# Mutating an antibody Fv against a HicA family toxin

The binder covered a helical face of its target, a type II toxin-antitoxin HicA family toxin from Cyanophyceae. The surface combined a basic stretch of the N-terminal helix, hydrophobic side chains on the C-terminal helix, and adjoining strands and loops.

Target sequence: MPKKIRELKQMLRKAGFIQKPGKGSHTNWTHFLYSGRVTVSGKDKTDAKPYQEKEVIKAIQEVSRKQENEEN

Starting antibody: VH: QVQLVQSGAEVKKPGSSVKVSCKASGGTFSNSIFSWVRQAPGQGLEYLGEVDPNLGYINYNKKFKGRVTITADKSTSTAYMELSSLRSEDTAVYYCARGIRTRRSSVLALAYWGQGTMVTVSS VL: DVVMTQSPLSLPVTLGQPASISCRSSQSSPLAKLLNSLNWFQQRPGQSPRRLIYKISNRASGVPDRFSGSGSGTDFTLKISRVEAEDVGVYYCMQDDIDTITFGQGTKLEIK

This is the structural model for those sequences.
Amino acid sequence: MPKKIRELKQMLRKAGFIQKPGKGSHTNWTHFLYSGRVTVSGKDKTDAKPYQEKEVIKAIQEVSRKQENEEN
Amino acid sequence: QVQLVQSGAEVKKPGSSVKVSCKASGGTFSNSIFSWVRQAPGQGLEYLGEVDPNLGYINYNKKFKGRVTITADKSTSTAYMELSSLRSEDTAVYYCARGIRTRRSSVLALAYWGQGTMVTVSS
Amino acid sequence: DVVMTQSPLSLPVTLGQPASISCRSSQSSPLAKLLNSLNWFQQRPGQSPRRLIYKISNRASGVPDRFSGSGSGTDFTLKISRVEAEDVGVYYCMQDDIDTITFGQGTKLEIK
Repeated sequence: MPKKIRELKQMLRKAGFIQKPGKGSHTNWTHFLYSGRVTVSGKDKTDAKPYQEKEVIKAIQEVSRKQENEEN
Repeated sequence: QVQLVQSGAEVKKPGSSVKVSCKASGGTFSNSIFSWVRQAPGQGLEYLGEVDPNLGYINYNKKFKGRVTITADKSTSTAYMELSSLRSEDTAVYYCARGIRTRRSSVLALAYWGQGTMVTVSS
Repeated sequence: DVVMTQSPLSLPVTLGQPASISCRSSQSSPLAKLLNSLNWFQQRPGQSPRRLIYKISNRASGVPDRFSGSGSGTDFTLKISRVEAEDVGVYYCMQDDIDTITFGQGTKLEIK
């Protein structure tokens, strides 16, 4: 089943990303270990598109890898 | 130093409501997720729900849908949990717990715990 | 819903001997995989729970190095290399997921 937009936001939040407000239904997510922004568009209760989920997962994986290197 | 101080013990009658407070100090209140967990006498830990004051999101354990209300007040750095329609099986110690951000901006759930609030439901 | 199953539920141990507690999740959590969000908590008699292990194998601040965590996928283990009197209590594994937090049933460690 596809994830909901709310679920993608919670994944980012729990991975340490900070939400910055965007226009309309957009939110921007930053992490000091992540060199870009992750933009999540859509209402919380709607299904995420595959590209949105892939982008969020890639961002979380990058941050997790960098955190492991520092913690070791 | 992160500290969570909960309101005092309460004795309630069946059918009433209880509201437990959890005042946080240390760290940034709005950058943390506050969770509520209970423990009936001699039993294990049971998640009730959580609030993210920054996003305004609230999640509830489905078991308690309709009876648990969780809120946060940024101005007083206090999280609240209210349980309505109390029954004797709601007798438990109620804990708040706080996630924390590490120096590398990892979020660790339930990193710090309050002292617990005993709620006794009896006639 | 994810179920966390601990084994054993009761663990009598002789002082100075090792102890091992198993935790199994009924399914892999997407967030737990990405962030290794499997945790262990200790609750001493009469006290609030405290964090022992986060991200499967990292000791929390102030936790002695005789505690170690390991595992992957759905199978996780907490080990105490040499049990001390202060280790008496109940140990819980916990998985943090997108919409919920799930605890194991608890393992009561006692000195025999």

Every structure and binding effect described here was predicted by computation, not measured. Binder residues are marked heavy or light and numbered sequentially along each chain, not by an antibody scheme.

In the starting model, target Arg13 formed a salt bridge with heavy Asp52, while target Lys14 paired with heavy Glu50 and light Asp96. Each mutant was made from the parent, meaning the best design so far, and replaced it only if predicted to be better.

## Light I98W

Light Ile98, in CDR-L3, lay against target Met11 and made a backbone hydrogen bond to target Lys14. The predicted effect of tryptophan was neutral. The indole kept both contacts and reached target Glu7, while heavy Arg101 lost touch with target Ile18. There seemed to be room for a larger side chain, but no net reward.

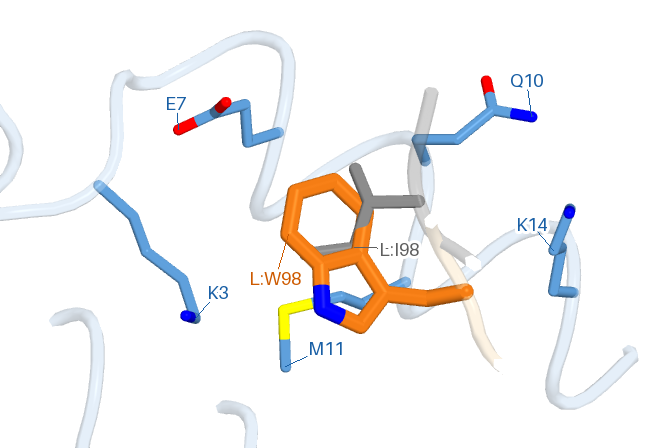
Light I98W near target Glu7, Met11 and Lys14, with the old side chain gray, the new one orange and target residues blue. In every panel, a dashed line is a polar contact in that particular model; the text goes by what most predictions agree on, which may be fewer bonds.

## Heavy N59Y

Heavy Asn59, in CDR-H2, had no lasting contact with the target. Tyrosine left the predicted stability about the same. It rested against target Gln10 and hydrogen-bonded to it, but the salt bridge between heavy Glu50 and target Lys14 disappeared. The gain and loss may have cancelled.

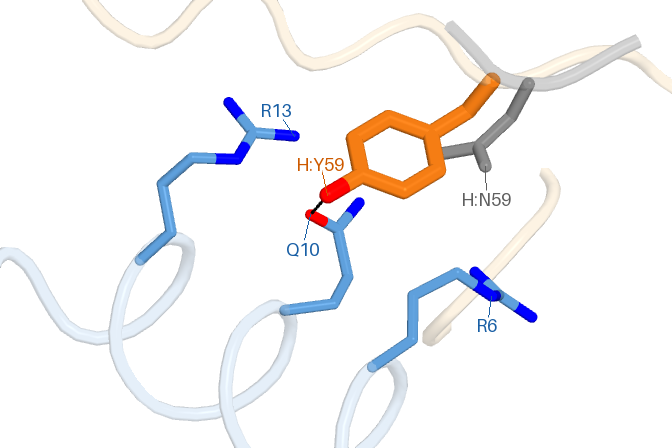
Heavy N59Y beside target Arg6, Gln10 and Arg13.

## Light I98K

Light Ile98, the neighbor of target Met11 and Lys14, next became lysine. This was predicted to destabilize the complex severely, and the mutant could not be placed reliably on the target. Since tryptophan had been tolerated, charge was a likelier cause than size: lysine would bring a cation close to target Lys14.

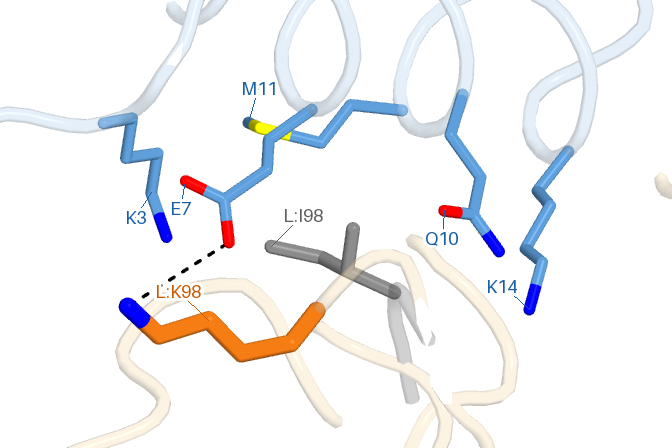
Light I98K with target Lys3, Glu7, Met11 and Lys14.

## Heavy R104Q

In CDR-H3, heavy Arg104 leaned on target Phe32, formed a salt bridge with target Glu70 and made a backbone hydrogen bond to target Gln67. With glutamine, the predicted effect was neutral. Only the backbone bond survived, suggesting that the side-chain contacts had contributed little. Salt bridges often repay little more than the cost of removing water from their charges.

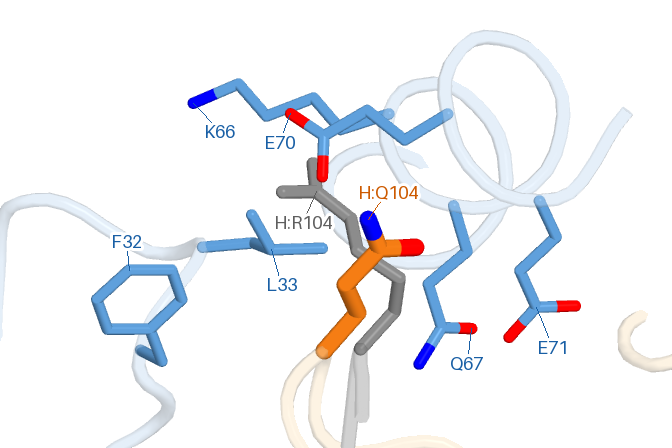
Heavy R104Q among target Phe32, Gln67 and Glu70.

## Light L34G

Light Leu34, in CDR-L1, nestled against target Ile57, Ile60 and Gln61, with a backbone hydrogen bond to target Ser64. Glycine had a strongly negative predicted effect. No dependable binding arrangement emerged. Removing the side chain probably uncovered the hydrophobic patch, and may also have loosened the loop.

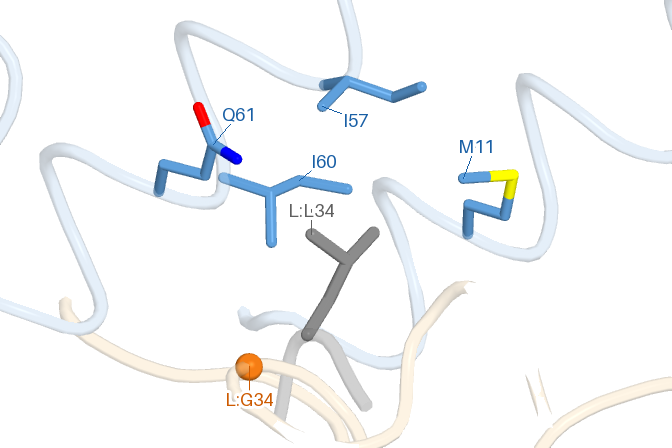
Light L34G laid onto the parent's pose, with target Met11, Ile57, Ile60 and Gln61.

## Heavy D52W

Heavy Asp52, in CDR-H2, sat against target Arg13 in a salt bridge. Tryptophan was predicted to destabilize the complex greatly. The mutant's position was too uncertain to assign contacts, but a bulky neutral ring would remove the charge pairing and probably crowd the arginine.

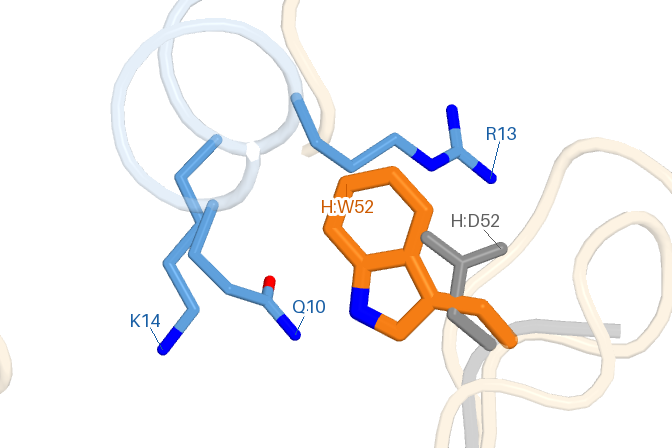
Heavy D52W laid onto the parent's pose, beside target Gln10, Arg13 and Lys14.

## Heavy S105H

Heavy Ser105, in CDR-H3, touched target His31 and made a backbone hydrogen bond to it. Histidine was predicted to stabilize the complex, and this mutant became the parent. The new residue kept both contacts and took over target Phe32 from heavy Arg104. Its ring plausibly covered these aromatic side chains better than a small serine could.

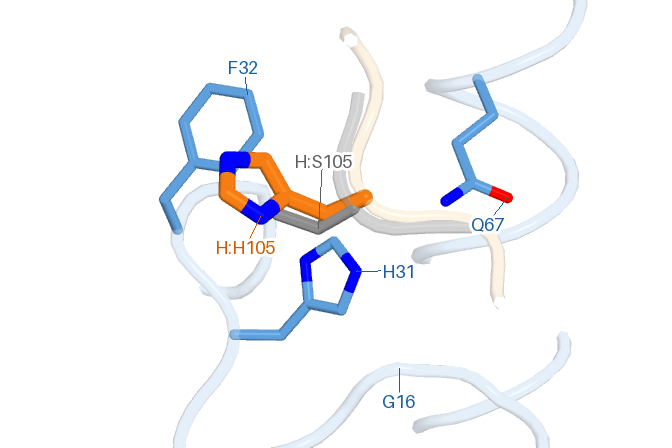
Heavy S105H with target Gly16, His31, Phe32 and Gln67.

## Light L34V

In the new parent, light Leu34 still contacted target Ile57, Ile60 and Gln61. The predicted effect of shortening it to valine was strongly negative. Valine retained target Ile60 and Gln61 but missed Ile57. A backbone hydrogen bond to target Ser64 and gains elsewhere did not compensate. Together with the glycine mutant, this suggested that the patch needed leucine's reach.

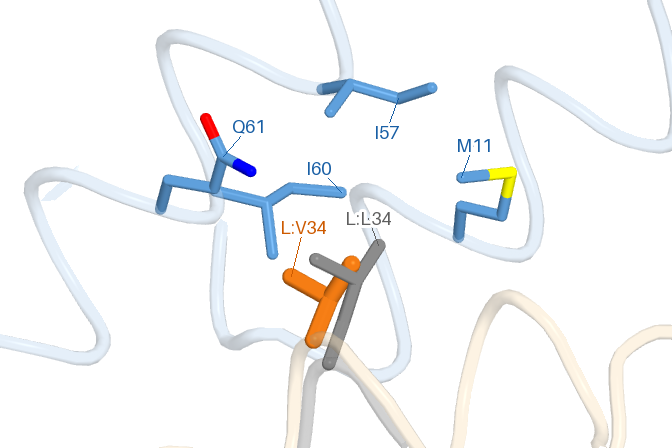
Light L34V facing target Met11, Ile57, Ile60 and Gln61.

## Light L35D

The adjacent light Leu35 rested on target Lys14, Ala15 and Ile60. Aspartate brought a large predicted destabilization, with no trustworthy placement of the binder. Despite the nearby lysine, this site was largely nonpolar, and burying a carboxylate there was probably costly.

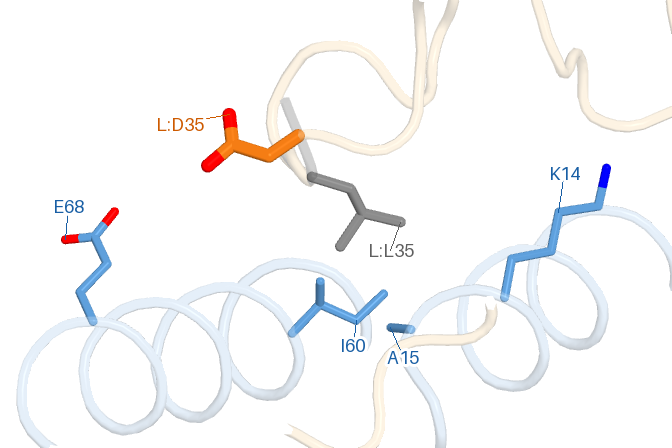
Light L35D near target Lys14, Ala15, Ile60 and Glu68.

## Heavy L55D

Heavy Leu55, in CDR-H2, had originally touched target Arg13 and Trp29, but in the current parent it lay against target Gln19. The predicted effect of aspartate was positive, and the mutation was carried forward.

Heavy Asp55 kept the contact with target Gln19 and added a salt bridge to target Arg13, while heavy Asn54 gained a hydrogen bond to the backbone of target Gln19. Extra negative charge beside the arginine was the likely benefit. CDR-H3 contacts also shifted: heavy Arg103 reached target Phe32, and heavy Arg104 and His105 lost their backbone hydrogen bonds.

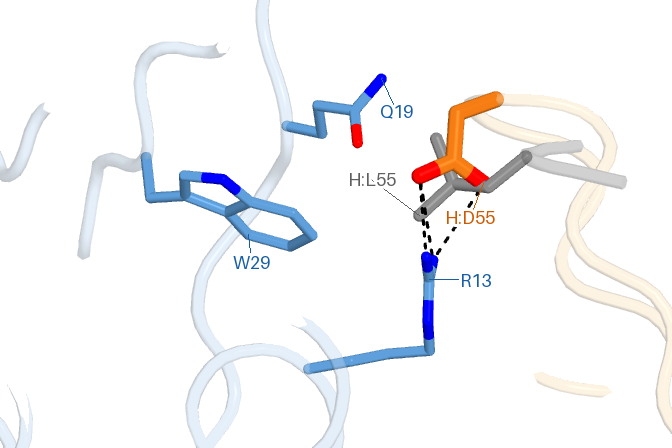
Heavy L55D with target Arg13, Gln19 and Trp29.

## Light L31D

Light Leu31, in CDR-L1, made nonpolar contact with target Met11 and Lys14. Aspartate was predicted neither to stabilize nor to destabilize the complex appreciably, so leucine stayed. The mutant exchanged those contacts for a salt bridge to target Lys3, apparently an even trade.

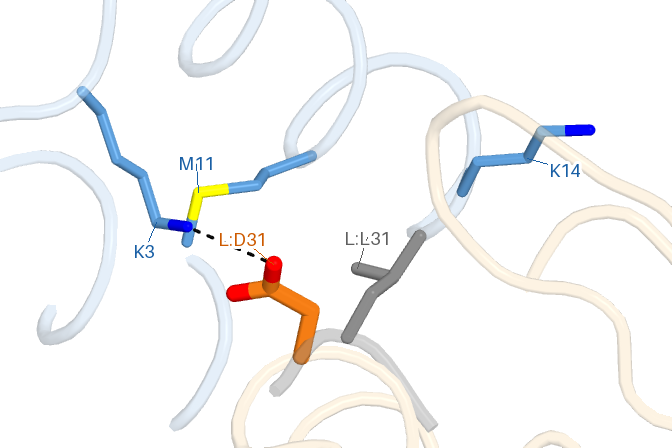
Light L31D beside target Lys3, Met11 and Lys14.

## Light D97A

Light Asp97, in CDR-L3, only grazed target Lys14 in the parent. Alanine had a negative predicted effect. Its contact was just as faint, and heavy Arg104 gained contacts with target Glu70, so the interface did not explain the result. The aspartate may have shaped the loop or attracted the basic helix from a distance.

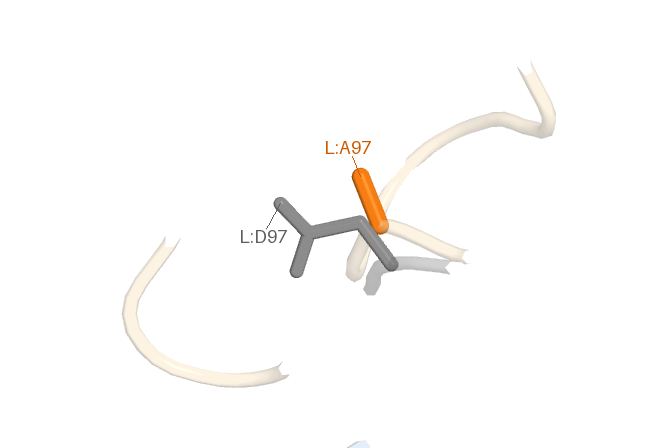
Light D97A, with no target residue close enough to be drawn.

## Heavy R101I

Heavy Arg101, in CDR-H3, lay along target Gly16 and Ile18 and hydrogen-bonded to the backbone of target Phe17, with its charge close to that of target Arg13. Isoleucine was predicted to destabilize the complex sharply.

The new side chain touched only target Arg13. Some contacts appeared elsewhere, but heavy Asp55 lost its salt bridge and heavy Asn54 its hydrogen bond. Arginine's length and hydrogen bonding apparently outweighed any repulsion between like charges.

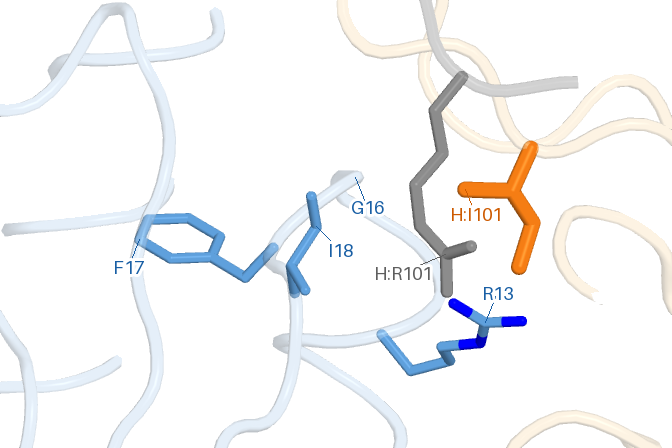
Heavy R101I with target Arg13, Gly16, Phe17 and Ile18.

## Heavy V107Q

Heavy Val107, in CDR-H3, touched target Lys14, and their backbones shared a hydrogen bond. The predicted effect of glutamine was positive, making this mutant the parent.

Glutamine itself held no persistent target contact, and heavy Ser106 lost touch with target Ala15. However, target Glu71 gained hydrogen bonds from the backbone of heavy His105 and from light Tyr54, a framework residue. The benefit may therefore have been indirect, through a repositioned loop.

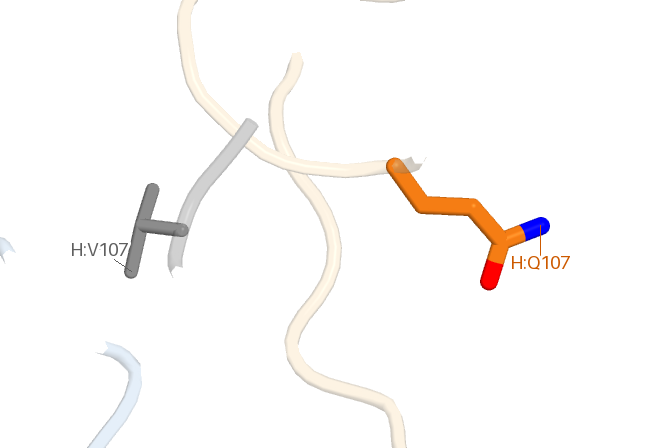
Heavy V107Q, with the old binder laid onto the new pose and no target residue close enough to be drawn.

## Heavy L108V

Heavy Leu108, also in CDR-H3, lightly brushed target Lys14, Ala15 and Gly16. Valine was predicted to destabilize the complex and was not kept. It had no consistent target contact, heavy Asn54 lost touch with target Ile18, and heavy Arg101 lost its hydrogen bond to target Phe17. Leucine may have helped hold those other residues in place.

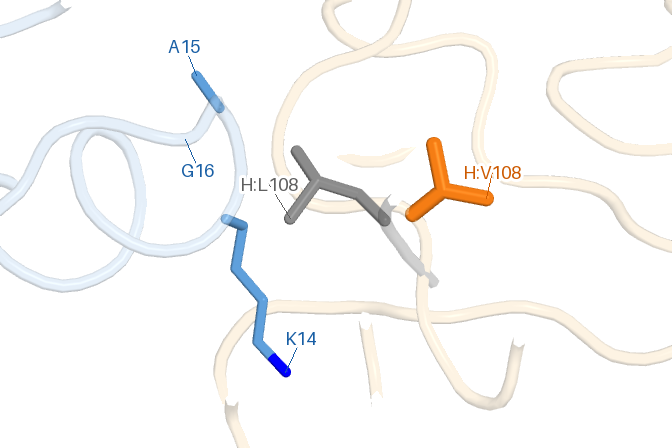
Heavy L108V near target Lys14, Ala15 and Gly16.

## Heavy L55D/S105H/V107Q

The best design carried heavy L55D/S105H/V107Q and an unchanged light chain. It was predicted to form a far more stable complex than the starting antibody, and its interface was modelled with confidence.

Final antibody: VH: QVQLVQSGAEVKKPGSSVKVSCKASGGTFSNSIFSWVRQAPGQGLEYLGEVDPNDGYINYNKKFKGRVTITADKSTSTAYMELSSLRSEDTAVYYCARGIRTRRHSQLALAYWGQGTMVTVSS VL: DVVMTQSPLSLPVTLGQPASISCRSSQSSPLAKLLNSLNWFQQRPGQSPRRLIYKISNRASGVPDRFSGSGSGTDFTLKISRVEAEDVGVYYCMQDDIDTITFGQGTKLEIK

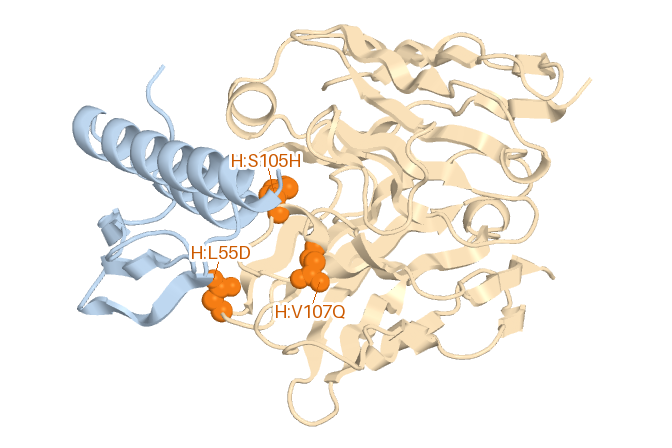
The whole final complex, with the target pale blue, the binder pale orange and the side chains that differ from the start as orange spheres.

## What the predictions favored

The predictions favored acidic side chains around the target's basic helix: heavy Asp52 and Asp55 at target Arg13, and heavy Glu50 and light Asp96 at target Lys14. The nonpolar patch around target Ala15 and Ile60 was best served by leucines at light 34 and 35, while light 98 accepted either isoleucine or tryptophan beside target Met11. In CDR-H3, the preferred residues were a long hydrogen-bonding arginine at heavy 101, histidine at 105 and glutamine at 107.

The changes to avoid were shortening light Leu34, placing an acid at light 35 or a lysine at light 98, and replacing heavy Asp52 or Arg101 with a hydrophobic residue. Light Asp97 and heavy Leu108 were worth keeping despite their faint contacts, whereas light 31, heavy 59 and heavy 104 tolerated the mutations tried without predicted gain.